Substitutions in a nanobody against a CUB domain protein

The target is a CUB domain-containing protein from Branchiostoma floridae.

Target sequence: MATNGTITSGDHGWRNYSSDSLCSWTIEAPSGMAVSLTFLTFDLADDGDCLSDYVAVYDGSSQSSVLLGRFCEGNPGVVNSTGNLMHVTFVSNSSLEAAGFRATFRC

Starting nanobody, numbered sequentially along the chain: EVQLVESGGGLVQAGGSLGLSCSASGLTSSIQTMGWYRQAPGKQREFVARISRMGRTKYADTVKGRFTISRDNAKNTVYLQMNSLKPEDTAVYYCSSRTYTLEDYWGQGTLVTVSS

Predicted complex (target, then binder):
């Protein structure tokens, strides 16, 4: 388990992310600590409904955990877990693409 | 929880204009998207317009060019300016909101009647 790190949509920067992507990460902090996820950049090709392209953050180990937020526009800023687990998914289901996202986490 | 209250409905002649507003209260920082739906008698509720916190808009094809949605984040209020109204725009208009956790909230609706 790491105390800090980075997650990204992949080709962030010069290229837009690929359509039809599904990526996931589970972040585990030491027992008794929470996870703080900070979005450094965030640019998804979505119309604001978060149905096609989105990043979802869950308070726990999987998509079955409590949803902390589903984000598709504007930088979400900081998202915090309540326990030592946070699960993040990136979904791209549309034919439109954008620069993607880059986030750091720390415990 | 979020509470939504619409205002501005009424009777207007075809070709006229009417502005609707909807104020949100409660846990308003959780709101991502606000919008409007409408339901005419005997029909299913249909999407009219929506606007995100960052100002991205979407309109139904049937209202594009005639209706304008706008939002004041400081007042937690969404507006719908309806121009060039037609009798087929007659409906109960519902304010809606969706939170970042995908919870949907609805107002009680406001009636708009467009007479020919």
């Amino acid at each position: 388990m790491a105390t800090n790190g980075t997650i990204t949509s992949g080709d962030h920067g010069w290229r837009n992310y690929s359509s039809d992507s599904l990526c996931s990460w589970t972040i585990e902090a030491p027992s008794g600590m929470a996870v703080s996820l900070t979005f450094l950049t965030f640019d998804l090709a979505d119309d604001g409904d978060c149905l096609s392209d989105y990043v979802a953050v869950y308070d726990g180990s999987s998509q079955s955990s409590v949803l902390l937020g589903r984000f598709c526009e504007g930088n979400p800023g900081v998202v915090n877990s309540t326990g030592n687990l946070m699960h993040v998914t990136f979904v791209s289901n549309s034919s439109l693409e954008a620069a993607g996202f880059r986030a750091t986490f720390r415990c | 929880e979020v509470q939504l209250v619409e205002s501005g409905g009424g009777l207007v002649q075809a070709g006229g204009s009417l502005g609707l507003s909807c104020s949100a209260s409660g846990l308003t920082s959780s709101i991502q998207t606000m919008g409007w739906y409408r339901q005419a008698p005997g029909k299913q509720r249909e999407f009219v317009a929506r606007i995100s916190r960052m100002g991205r808009t979407k309109y139904a094809d049937t209202v594009k060019g005639r209706f304008t949605i706008s939002r004041d984040n400081a007042k937690n209020t969404v507006y719908l300016q309806m121009n060039s109204l037609k009798p087929e725009d007659t409906a109960v208009y519902y304010c809606s909101s969706r939170t970042y956790t995908l919870e949907d909230y609805w107002g009680q609706g406001t009636l708009v009647t467009v007479s020919s």

All structures and binding effects here come from prediction, and none from measurement.

Q: What happens when R50S in the nanobody's CDR2 is paired with L102M in CDR3?

A: Computed binding stays about level, so the starting sequence remains the baseline, the best design so far. Ser50 gives up arginine's packing and salt bridge with target Asp49, but the binder's Lys58 forms a bridge there, possibly compensating. Met102 rests against target Leu67 and Arg70, as leucine did.

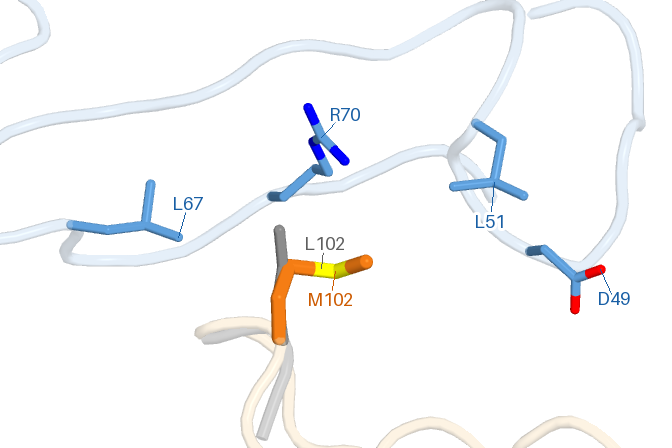
L102M near target Asp49, Leu51, Leu67 and Arg70, with the old side chain gray, the new one orange and target residues blue. Here and below, any dashes link polar atoms that lie close in one sampled model; the description keeps to bonds found in a majority of the models.

Q: What does T101Q do in CDR3?

A: Computed binding goes up, and this design becomes the baseline. Thr101 lay against target Leu67, whereas Gln101 hydrogen bonds to the backbone of neighboring Leu68. The longer side chain probably lets its amide reach a polar group on this strand.

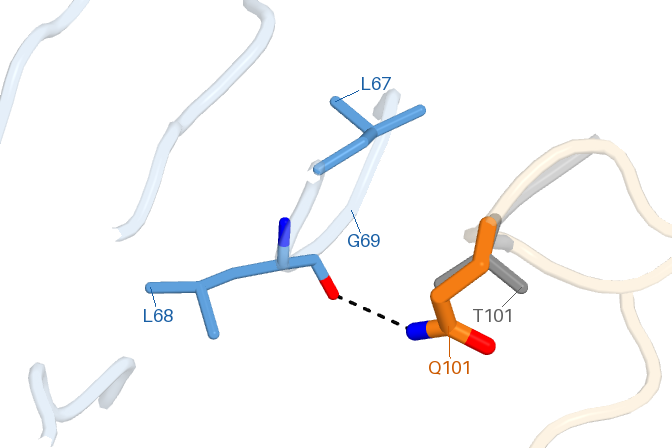
T101Q with target Leu67, Leu68 and Gly69.

Q: How does S52T in CDR2 fare?

A: The design is predicted to bind more tightly, and Thr52 is kept. It retains serine's hydrogen bond to target Glu73 and adds packing against Gly48 and Glu73, plausibly through its extra methyl group. Binder Gln32 now bonds to the target's Gly48 backbone and binder Lys58 pairs with Asp49, while binder Arg50, Arg53 and Arg56 give up some contact.

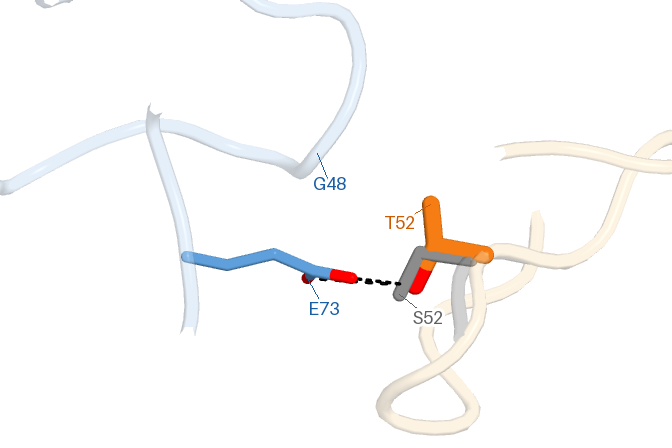
S52T with target Gly48 and Glu73.

Q: What about R56Y, also in CDR2?

A: Computed binding goes down, so Arg56 stays. Arginine hydrogen bonds to the backbone of target Asp46 and forms a salt bridge with Glu73. Tyrosine only leans on Glu73. Binder Arg53 regains a backbone hydrogen bond to Glu73, but that apparently cannot replace a positive charge among acidic loops.

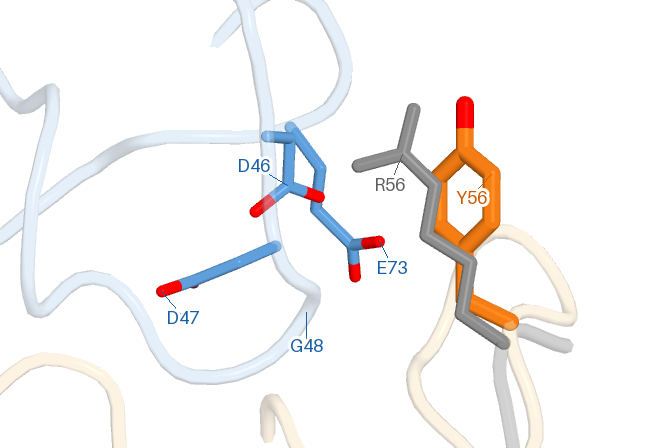
R56Y with target Asp46, Asp47, Gly48 and Glu73.

Q: And R56E at the same position?

A: Predicted binding falls sharply, and the baseline stands. The complex cannot be modelled reliably, so there are no new contacts to read. A carboxylate in arginine's place would probably be repelled by target Asp46, Asp47 and Glu73.

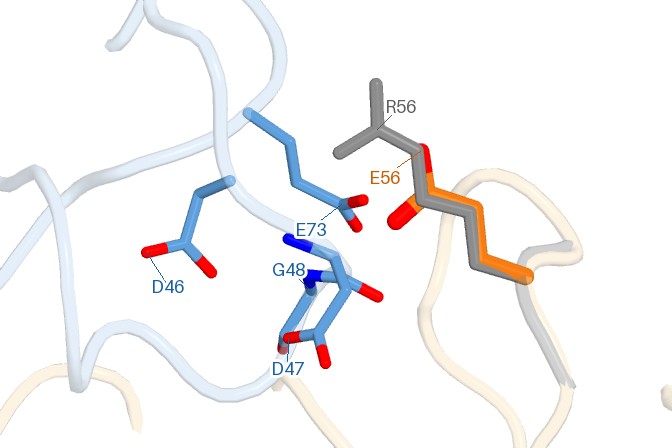
R56E laid onto the earlier design's pose, with target Asp46, Asp47, Gly48 and Glu73.

Q: What is the effect of R50K?

A: This design is predicted to bind more weakly and is set aside. Lysine keeps the salt bridge to target Asp49 but lacks the hydrogen bond that Arg50 now makes to the Asp47 backbone. Binder Gln32 also releases target Gly48, although binder Arg56 gains a bridge to Asp46. Arginine's broader hydrogen-bonding group may matter in this baseline, even though serine was tolerated alongside L102M in the starting one.

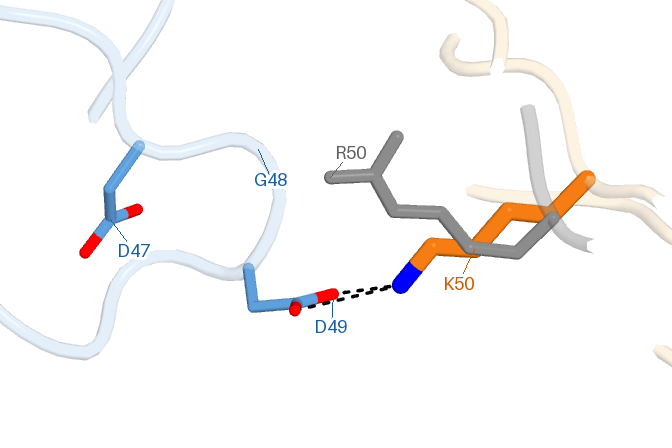
R50K with target Asp47, Gly48 and Asp49.

Q: How do M54G in CDR2 and Q101R in CDR3 fare together?

A: Computed binding drops steeply, and neither is kept. Met54 packed against target Glu73 and made a backbone hydrogen bond with it, while Gln101 touched Leu68 and bonded to its backbone. The variant has no dependable modelled arrangement, and the blame cannot be assigned to either substitution.

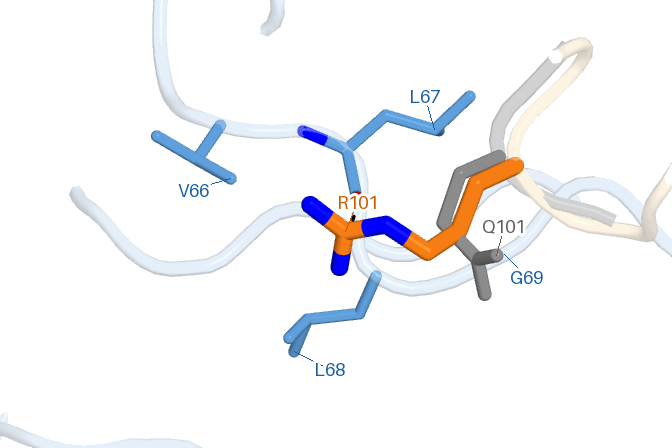
Q101R with target Val66, Leu67, Leu68 and Gly69.

Q: What comes of Q32H in CDR1 combined with M54L?

A: Computed binding rises, and both join the baseline. Gln32 bonded to the backbone of target Gly48, while His32 turns to Glu73, offering a hydrogen bond and a ring to pack against. Leu54 preserves methionine's contacts with Glu73, and binder Arg56 adds packing on target Asp47. Closer enclosure of Glu73 may explain the gain, though the credit belongs to the pair.

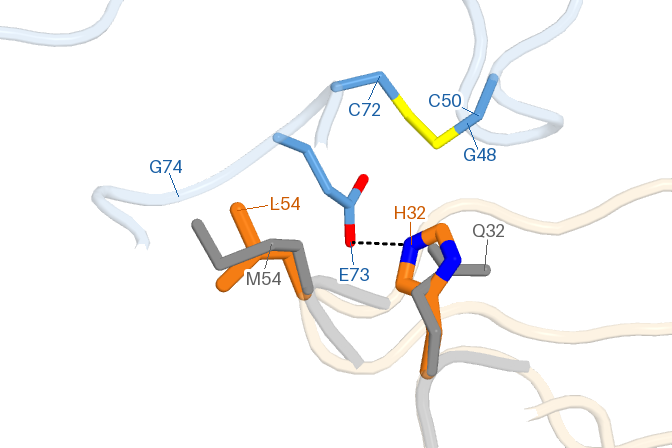
Q32H and M54L with target Gly48, Cys50, Cys72, Glu73 and Gly74.

Q: What do H32S and T52S do together?

A: The design is predicted to bind much more weakly, so His32 and Thr52 remain. Ser32 makes no lasting contact, and Ser52 keeps the hydrogen bond to target Glu73 without threonine's packing. Binder Arg56 and Lys58 also lose contacts with target Asp46 or Asp47. The smaller side chains seem to leave Glu73 poorly enclosed.

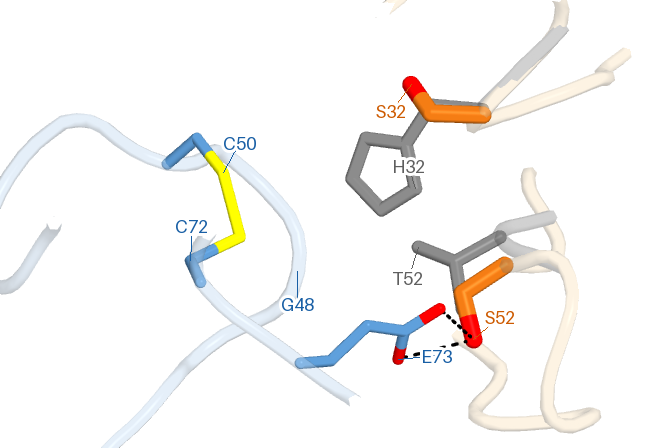
T52S and H32S with target Gly48, Cys50, Cys72 and Glu73.

Q: What follows from T33N in CDR1 plus L102F?

A: Tighter binding is predicted, making this the baseline. Thr33 only grazed target Gly48, whereas Asn33 hydrogen bonds to its backbone. Leu102 lay against target Leu67 and Arg70, while Phe102 covers Cys50, Leu51 and Arg70, a surface that plausibly suits a broad nonpolar ring. Binder Arg50 also gains a salt bridge to target Asp47. Either substitution could be responsible.

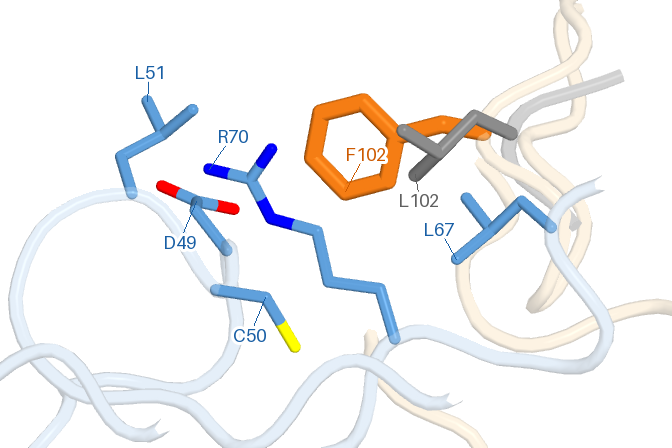
L102F with target Asp49, Cys50, Leu51, Leu67 and Arg70.

Q: What does F102S change?

A: Computed binding goes down, and Phe102 stays. Serine merely brushes target Leu67 and Arg70, abandoning the ring's packing on Cys50 and Leu51. This position appears to benefit from nonpolar bulk.

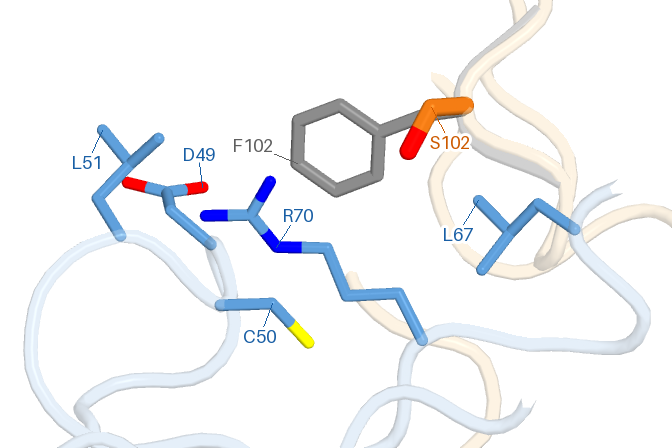
F102S with target Asp49, Cys50, Leu51, Leu67 and Arg70.

Q: How does Q101I compare with the baseline?

A: It is predicted to bind more weakly and is dropped. Isoleucine nestles against target Leu67 and Leu68, but its side chain cannot hydrogen bond to the Leu68 backbone. Binder His32 also loses its bond to target Glu73. As with the original threonine, packing here seems worth less than glutamine's hydrogen bond.

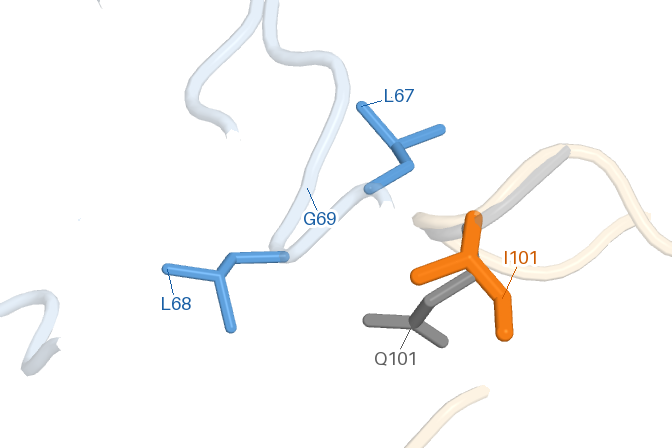
Q101I with target Leu67, Leu68 and Gly69.

Q: What about R98M in CDR3?

A: Computed binding falls a long way, so Arg98 is retained. Arginine only skims target Leu51, and methionine makes no consistent contact. Binder His32 shifts its hydrogen bond from target Glu73 to the Gly48 backbone. These changes hardly explain so large a loss; Arg98 might support the binder's loops or complement the target's negative charge.

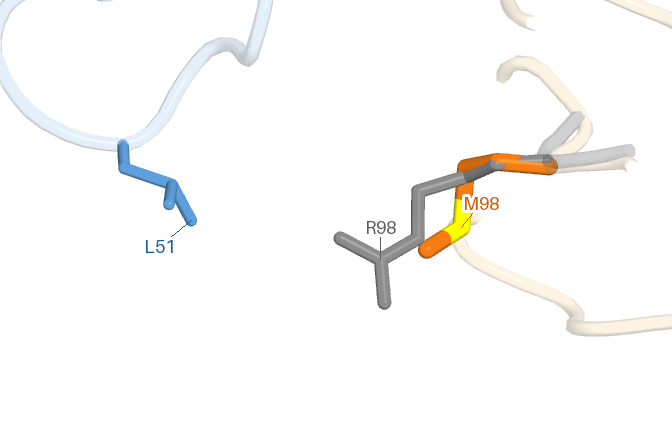
R98M with target Leu51.

Q: What happens with L54Q and Q101G together?

A: Much weaker binding is predicted, and the baseline holds. Gln54 lies against target Glu73 and Gly74 but lacks Leu54's backbone hydrogen bond to Glu73. Gly101 loses the bond to target Leu68 and scarcely reaches Leu67. Glycine may also loosen CDR3, though the two effects cannot be separated.

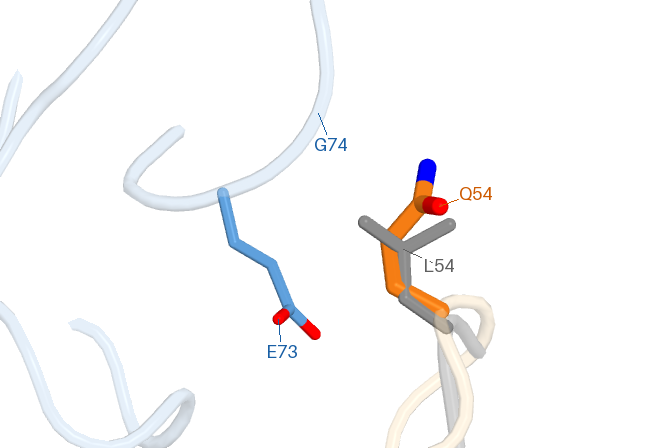
L54Q with target Glu73 and Gly74.

Q: How does L54S fare alongside R56Y?

A: Computed binding declines, and neither carries forward. Ser54 hydrogen bonds to target Glu73 without leucine's packing. Tyr56 again just rests on Glu73, giving up arginine's salt bridge and its contacts with target Asp46 and Asp47. Since R56Y alone lowered predicted binding earlier, serine's share is unclear.

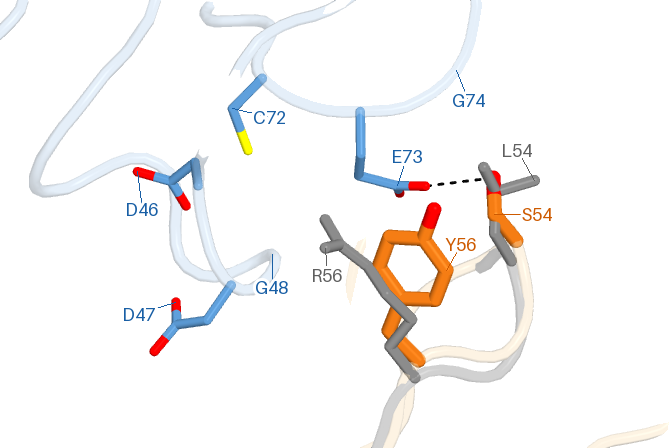
R56Y and L54S with target Asp46, Asp47, Gly48, Cys72, Glu73 and Gly74.

Q: What do R56S and F102I do in combination?

A: The design is predicted to bind far more weakly and is discarded. Ser56 bonds to the backbone of target Asp47 but cannot replace the salt bridge to Glu73. Ile102 sits on target Leu67 and Arg70, leaving Cys50 and Leu51. Binder His32 loses hold of target Glu73, and binder Arg50 loses its bridge to Asp47. Lost charge and lost packing may both contribute.

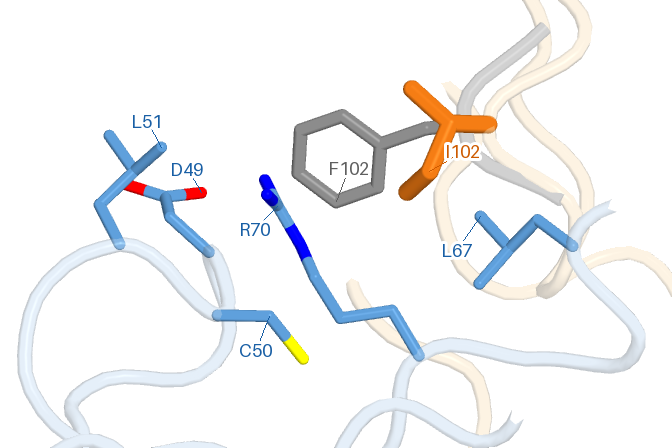
F102I with target Asp49, Cys50, Leu51, Leu67 and Arg70.

The best design overall carries Q32H, T33N, S52T, M54L, T101Q and L102F, and is predicted to bind much more tightly than the starting nanobody.

Final sequence: EVQLVESGGGLVQAGGSLGLSCSASGLTSSIHNMGWYRQAPGKQREFVARITRLGRTKYADTVKGRFTISRDNAKNTVYLQMNSLKPEDTAVYYCSSRTYQFEDYWGQGTLVTVSS

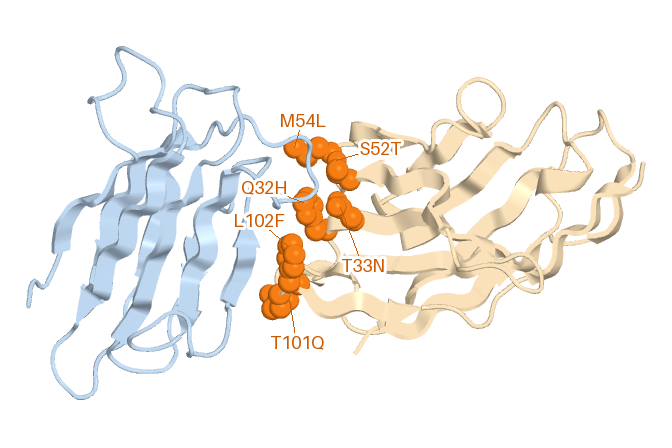
The whole final complex, with the target pale blue, the binder pale orange and side chains that differ from the start as orange spheres.

The predictions favor a binder that meets the target's acidic loops with positive charge. Binder Arg50 and Lys58 pair with target Asp47 and Asp49, while Arg56 links the Asp46 backbone to Glu73. They also favor surrounding Glu73 with residues that both pack and hydrogen bond, here the binder's His32, Thr52 and Leu54, with Asn33 bonding to the nearby target Gly48 backbone.

In CDR3, the favored arrangement has Tyr100 bonding backbone to backbone with target Arg70 and resting on Phe71, the amide of Gln101 reaching the Leu68 backbone, and an aromatic ring at binder position 102 covering Cys50, Leu51 and Arg70.

On the binder, the predictions argue against neutral or especially acidic residues at 56, lysine at 50, isoleucine at 101, serine at 102, and shrinking 32 and 52 together. They also favor keeping Arg98, however little of the target it touches.